Editing a nanobody against the acetyltransferase NatE

Target, the N-terminal methionine N(alpha)-acetyltransferase NatE: MIELGDITPHNVKQLKKLNSVIFPVSYNEKFYKDVLTSGDYAKFAFYNDIIVGGVCCRVDSSDNRRRLYIMTLGCLAAYRCLGIGTVMLKHVLKLAETDGHIDSVYLHVQINNDTAMAFYKNFGFEVIETKSSYYKRIEPSDAYVLEKKLK

Starting nanobody: QVQLVETGGGLVQAGGSLRLSCAASGRTSGIYAMAWFRQAPGTEREFVALIDDDGDTDYADSVKGRFVISRDNDKNMAYLQMNSLKSEDTAIYYCGAIDGEGTVRAEFDWYYDYWGQGTQVTVSS

Modelled complex:
């Protein structure tokens, strides 16, 4: 009953609404324009035909390496613990592995987010850095950088 | 409601220096971070340096030790001192600013709410 679907110009407003409920940070117009050119790296998650979550990521080609950055991955609080996050993360990891030229997958997580930390560690992500004062106007302000090497 | 204007770009020989300035105007009281990004023809806009309202800085690996970002919060200005310039530093340099509650200090362009129109920097060999 969990399915992934495309994000299009006709439904991207639903992504904006979803993200404003799920995440404590705001995303600007450029973020949503970039999502529309992300292909399979940006998807809605459906539970019984209801949009309940989404994943958005991008390839980071800086410094002569290619890494996949997870910009957002989440679902509505009422739909947590139904495997929706797992479907989204497995999709992203499979795309990165199938690409063959992605060195790792990485993201930032607020240091008090024990649920997210346990989730990503179960998929082989490790803390590689702590970014001081990464978040402004929310506490704690620090973030872990999590990375899963694909080699 | 915030406008950013970059100045200080130009032509310089390799090994030389330039100082870029970014003036912010409008409703600037909520700006928590300012940054420089650059874009060469045919490439994506890439991160150069950021400075937040506490004075904490971060730099791209390619410019560490050569570039220094600073800001004057009273004047709503950000500056990029570029030293030991190389031909690969040739690009349009853009000033960006992060505003709003729950924002992040980030190296990624999608976190920035406001952008200037850019200033060209050309480094000749």
């Amino acid at each position: 009953m969990i399915e992934l679907g495309d994000i299009t110009p006709h439904n991207v407003k639903q992504l904006k609404k979803l993200n404003s409920v799920i995440f404590p940070v705001s995303y600007n117009e450029k973020f949503y324009k970039d999502v529309l050119t992300s292909g399979d790296y940006a998807k809605f998650a459906f539970y019984n035909d209801i949009i309940v979550g989404g994943v958005c990521c991008r390839v980071d080609s800086s410094d002569n390496r290619r890494r996949l950055y997870i910009m957002t991955l989440g679902c509505l609080a009422a739909y947590r613990c139904l495997g929706i996050g797992t479907v989204m993360l497995k999709h992203v990891l499979k795309l990165a592995e199938t690409d063959g030229h992605i060195d790792s997958v990485y993201l930032h997580v607020q240091i008090n987010n024990d649920t997210a930390m346990a989730f990503y560690k179960n998929f082989g992500f490790e803390v590689i850095e702590t970014k001081s004062s990464y978040y402004k106007r929310i506490e704690p302000s620090d973030a872990y950088v999590l990375e899963k090497k694909l080699k | 409601q915030v406008q950013l204007v970059e100045t200080g770009g130009g032509l310089v020989q390799a090994g030389g220096s330039l100082r870029l300035s970014c003036a912010a105007s409008g409703r600037t009281s909520g700006i928590y971070a300012m940054a420089w990004f650059r874009q060469a023809p045919g490439t994506e806009r890439e991160f150069v340096a950021l400075i937040d309202d506490d004075g904490d800085t971060d730099y791209a690996d390619s410019v560490k030790g050569r570039f220094v970002i600073s800001r004057d919060n009273d004047k709503n200005m950000a500056y990029l001192q570029m030293n030991s310039l190389k031909s690969e530093d040739t690009a349009i340099y853009y000033c960006g600013a992060i505003d709003g509650e729950g924002t992040v200090r980030a190296e990624f362009d999608w976190y920035y709410d406001y952008w200037g129109q850019g200033t060209q920097v050309t480094v000749s060999s």

The site spanned the target's loop around Tyr27, a strand surface bearing Arg58, Tyr69, Met71 and Tyr106, and the stretch from Lys131 to Ile138. The starting nanobody reached all three through CDR3, while CDR2 aspartates paired with target lysines. Numbering runs sequentially along each chain, without an antibody scheme.

All structures and effects described here were predicted by computer, not measured. Each mutant was built on and compared with the template, meaning the best design up to that point.

1. The first mutant combined Gly30Ser in CDR1 with Trp110Phe in CDR3. Gly30 had no stable contact, whereas Trp110 lay against the target's Arg58, Tyr69 and Met71. The pair performed about like the template in silico and was not kept. Ser30 also found no partner. Phe110 traded Tyr69 for the target's Lys30 and Phe31 and made a backbone hydrogen bond to Asn28, suggesting that a smaller aromatic ring could find comparable packing.

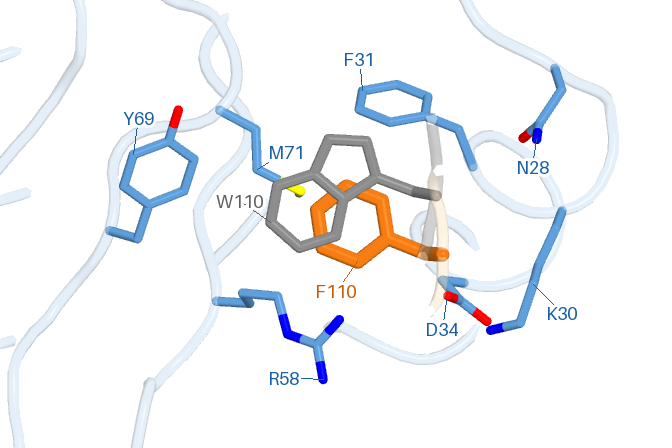
Trp110Phe near target Lys30, Arg58, Tyr69 and Met71, with the old side chain gray, the new one orange and target residues blue. Dashes in these pictures mark polar contacts in a single prediction; the text counts only contacts that most of the models share.

2. Ala106Leu enlarged a CDR3 residue that had no consistent contact with the target. Predicted binding was essentially unchanged, and the template stayed. Leu106 made no lasting contact either, but the pose shifted: binder Asp54 gained a salt bridge to target Arg137, while binder Asp58 lost its bridge to Lys131. Such gains and losses may have cancelled out.

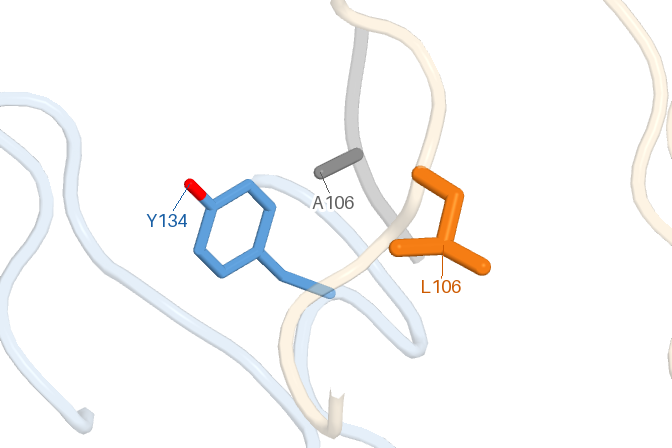
Ala106Leu beside target Tyr134.

3. Tyr112Asp put a short acid in place of a CDR3 ring that only grazed the target's Asn28. This mutant underperformed badly in silico and was dropped. It could not be placed reliably on the target. So faint an original contact does not explain the loss; the tyrosine may have supported the shape of CDR3.

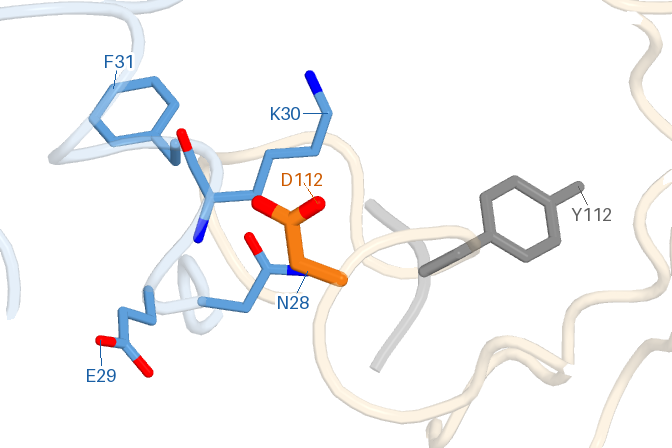
Tyr112Asp overlaid on the template's pose, near target Asn28, Glu29, Lys30 and Phe31.

4. In CDR2, Asp58Gln neutralized a residue that formed a salt bridge with the target's Lys131. The edit was predicted to weaken binding and was set aside. No dependable pose emerged. Glutamine can hydrogen bond but cannot balance a lysine's charge, which probably mattered here.

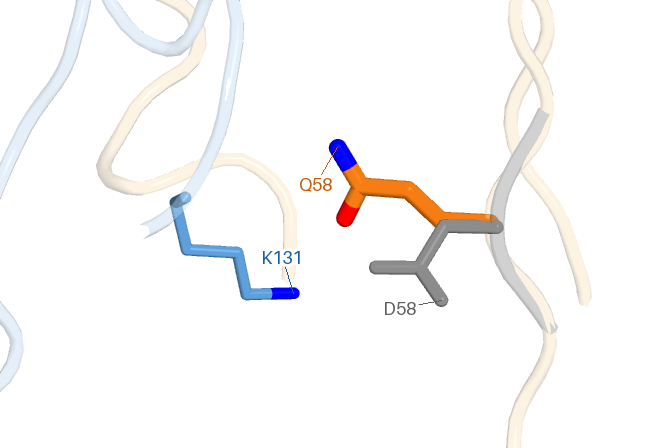
Asp58Gln overlaid on the template's pose, with target Lys131.

5. Tyr111Thr shortened a CDR3 side chain that rested against the target's Tyr27. The template was retained, as the mutant underperformed in silico. Its placement was uncertain, but a small, branched threonine would be unlikely to replace the broad surface of a ring.

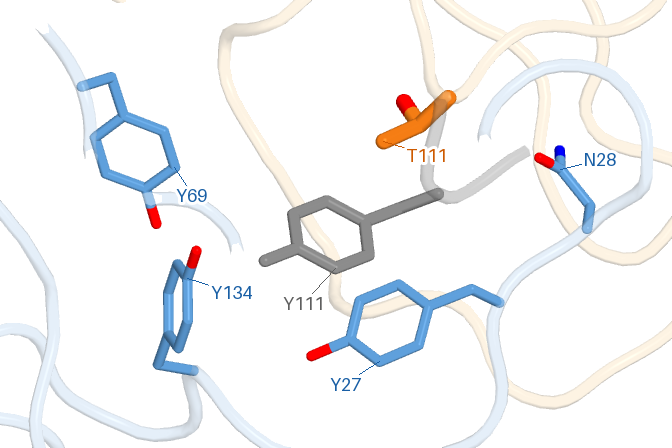
Tyr111Thr with target Tyr27, Asn28, Tyr69 and Tyr134.

6. Tyr112Val replaced the ring that brushed target Asn28 with a small hydrophobic side chain. It was predicted to weaken binding greatly and was discarded. As with aspartate, there was no trustworthy pose. Since an acid and a hydrophobe both fared poorly, the likely common cause was loss of the tyrosine itself.

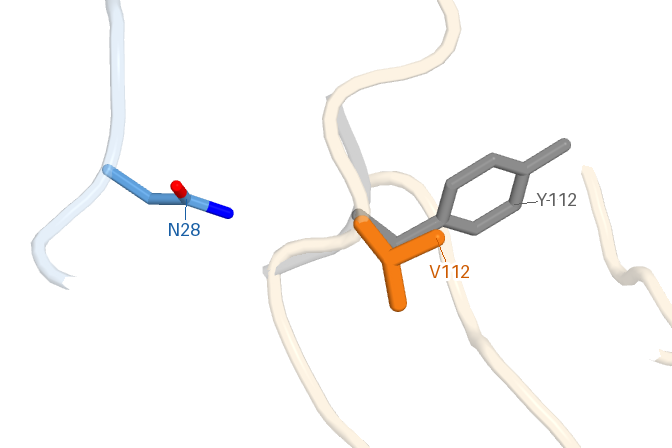
Tyr112Val overlaid on the template's pose, next to target Asn28.

7. Two CDR3 edits came together, Val104Leu and Asp113Ser. Val104 packed against the target's Tyr134 and Tyr135, and Asp113 lightly touched Asn28. The double mutant outperformed the template in silico and replaced it. Leu104 kept both tyrosines and also reached the target's Val25 and Tyr27, while Ser113 skimmed Asn28 and Lys30. New backbone hydrogen bonds linked binder Asp99, Gly102 and Trp110 to target Asn28, Arg137 and Lys30, respectively. A longer hydrophobe bridging two target loops is a plausible explanation, although neither edit was tested alone.

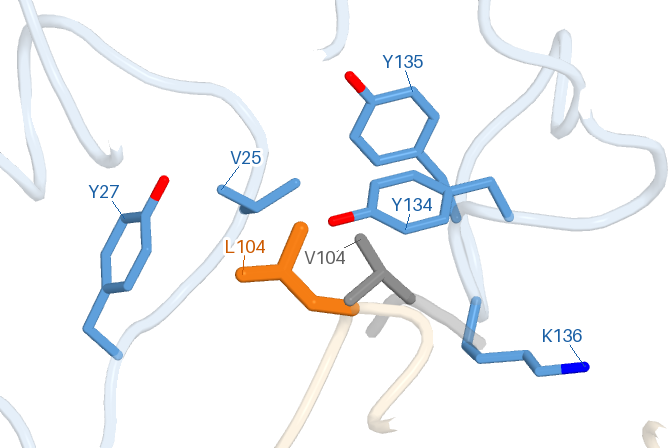
Val104Leu among target Val25, Tyr27, Tyr134 and Tyr135.

8. Phe108Leu exchanged an aromatic side chain for an aliphatic one where CDR3 met the target's Tyr69, Tyr106 and His108. Predicted binding weakened sharply, so phenylalanine stayed. Leucine retained only the contact with Tyr69. This aromatic cluster apparently needed the reach and flat face of a ring, beyond hydrophobicity alone.

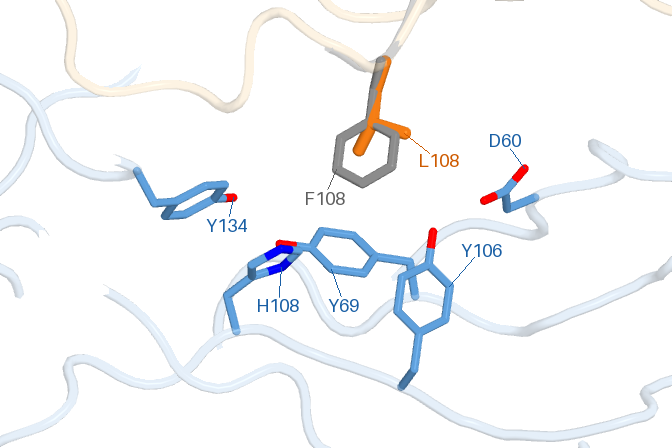
Phe108Leu facing target Tyr69, Tyr106 and His108.

9. Ser113Glu lengthened and charged a residue that had only glancing contact with target Asn28 and Lys30. In silico the mutant was level with the template, and it was not adopted. Glu113 packed against Lys30 without forming a salt bridge, and the backbone hydrogen bond to Asn28 passed from binder Asp99 to Tyr111. Tolerance of an acid here suggested that charge removal had not driven the gain in mutant 7.

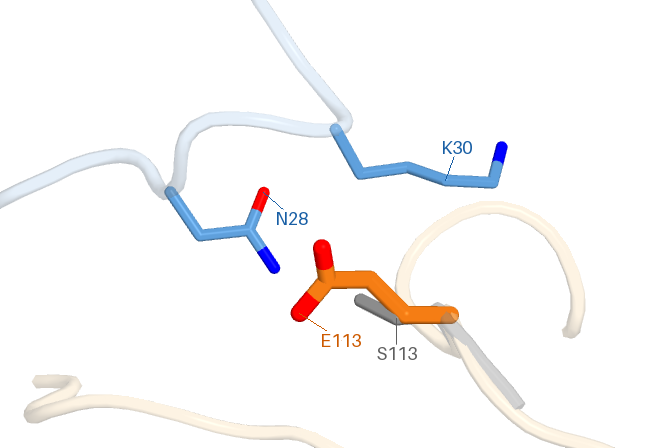
Ser113Glu near target Asn28 and Lys30.

10. Trp110Glu and Tyr111Ile changed two neighboring CDR3 aromatics. In this template, Trp110 packed against the target's Arg58, Asp60 and Tyr69 and made a backbone hydrogen bond to Lys30, while Tyr111 lightly touched Asn28, Lys30, Tyr69 and Met71. The pair underperformed by a wide margin in silico and was rejected. No reliable pose was found. Lost ring packing or an acid near target Asp60 could have contributed, but the two edits cannot be judged separately.

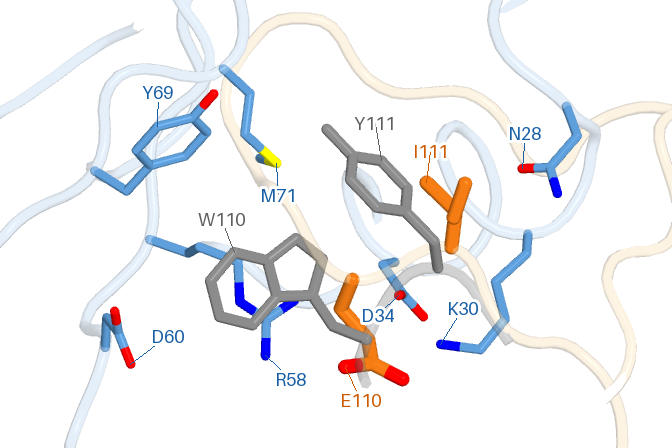
Trp110Glu and Tyr111Ile overlaid on the template's pose, near target Arg58, Asp60, Tyr69 and Met71.

11. Leu104Glu introduced a charge amid the target's Val25, Tyr27, Tyr134 and Tyr135, all of which the leucine contacted. Binding was predicted to weaken, and Leu104 remained. Glutamate still packed against Val25 and Tyr135 and formed hydrogen bonds involving the backbone with Tyr134 and Lys136, but it lost Tyr27. The bonds from binder Asp99 to Asn28 and Gly102 to Arg137 also disappeared. The new polar contacts probably did not repay the cost of placing a carboxylate in largely hydrophobic surroundings.

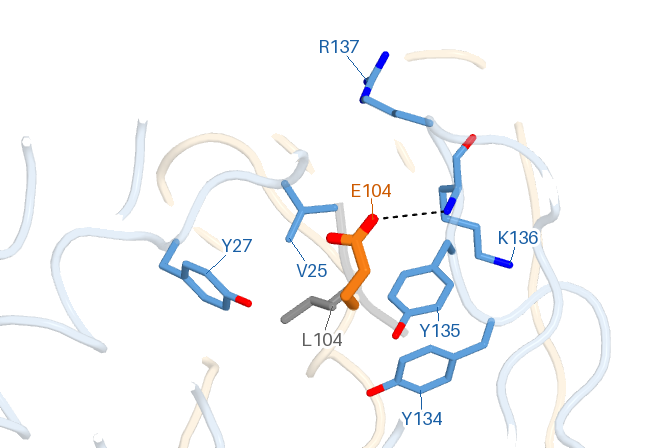
Leu104Glu with target Val25, Tyr27, Tyr134, Tyr135 and Lys136.

12. Ser113Trp placed the largest side chain where serine had just reached target Asn28 and Lys30. The mutant heavily underperformed the template in silico and went no further. Its position on the target was left unresolved. Because aspartate, serine and glutamate had all been accommodated, a bulky, rigid indole may have crowded this spot or disturbed the loop.

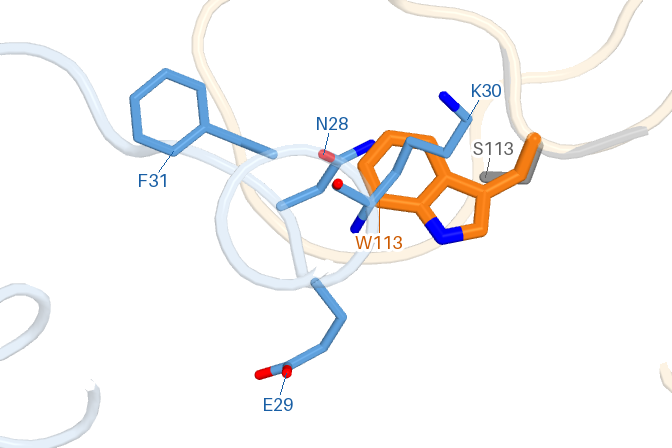
Ser113Trp overlaid on the template's pose, near target Asn28, Glu29, Lys30 and Phe31.

13. Thr103Pro altered a CDR3 residue that packed against target Val25, hydrogen bonded to the backbone of Ser26 and paired backbone to backbone with Lys136. A large weakening of binding was predicted, and the edit was abandoned. Pro103 only packed against Tyr27, and the backbone bond between binder Arg105 and target Tyr134 vanished too. Proline has neither a hydroxyl nor an amide hydrogen, and it restricts the chain, so it probably disrupted the strand-like pairing along this segment.

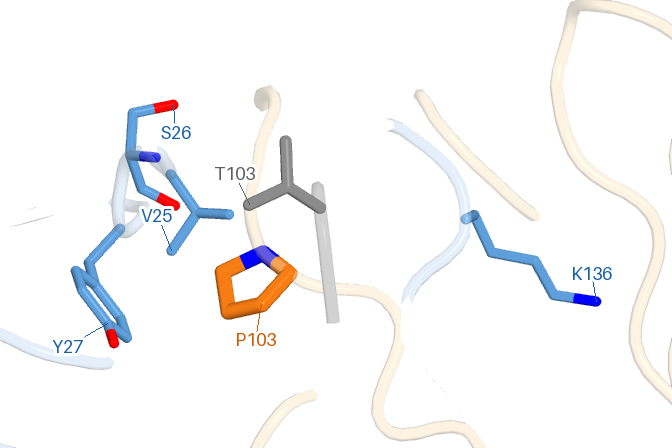
Thr103Pro with target Val25, Ser26, Tyr27 and Lys136.

14. Phe108His put a smaller, polar ring in place of the one packed against target Tyr69, Tyr106 and His108. The edit was predicted to strengthen binding and entered the template. The new histidine hydrogen bonded to the target's Asp60 and Tyr106. Nearby, binder Tyr111 gained packing against Met71, although Leu104 lost Tyr135. Taken with the leucine result, this suggested that the position suited a flat ring, especially one able to engage the surrounding polar groups.

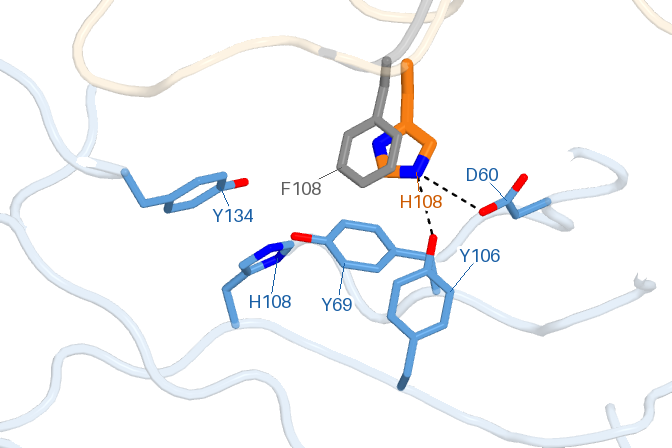
Phe108His with target Asp60, Tyr69, Tyr106 and His108.

15. Gly102Ile added a branched hydrophobic side chain to a CDR3 residue whose backbone hydrogen bonded to target Arg137. The mutant outperformed the template in silico and took its place. Ile102 gave up that bond and packed against Tyr27. Binder Asp52 and Glu101 gained salt bridges to Arg137, and Thr103 gained a backbone pairing with Ser26, while a few packing contacts elsewhere were lost. Covering the tyrosine and rearranging these polar contacts may both have helped.

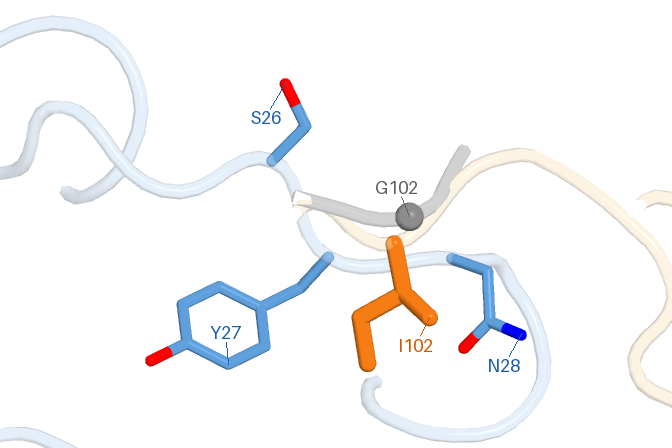
Gly102Ile beside target Ser26, Tyr27 and Asn28.

The best design overall was mutant 15, carrying Gly102Ile, Val104Leu, Phe108His and Asp113Ser. It far outperformed the starting nanobody in silico, and its interface was predicted with confidence.

Final sequence: QVQLVETGGGLVQAGGSLRLSCAASGRTSGIYAMAWFRQAPGTEREFVALIDDDGDTDYADSVKGRFVISRDNDKNMAYLQMNSLKSEDTAIYYCGAIDGEITLRAEHDWYYSYWGQGTQVTVSS

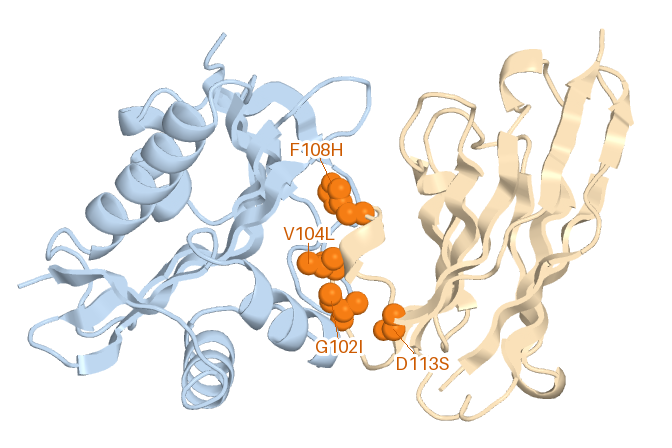
The whole final complex, with the target pale blue, the binder pale orange and side chains that differ from the start as orange spheres.

For this target, the predictions favored an interface carried mainly by CDR3. Hydrophobic side chains suited binder positions 102 and 104, with isoleucine against target Tyr27 and leucine spanning Val25, Tyr27 and Tyr134. Binder Thr103 and Arg105 supplied backbone hydrogen bonds to target Ser26, Lys136 and Tyr134. Position 108 did best with a polar ring, whose bond to target Tyr106 persisted in the final model. Aromatics were favored at binder positions 110 to 112, even though Tyr112 made little direct contact.

Acidic residues complemented the target's basic stretch. In the final model, binder Asp52, Asp53, Asp54 and Glu101 paired with Arg137, Asp56 and Asp58 with Lys136, and Glu107 with Lys131, although only Asp58 was tested by an edit. The predictions argued against neutralizing that aspartate, introducing proline at 103, charge at 104, leucine at 108 or tryptophan at 113, and stripping the rings from 111 or 112.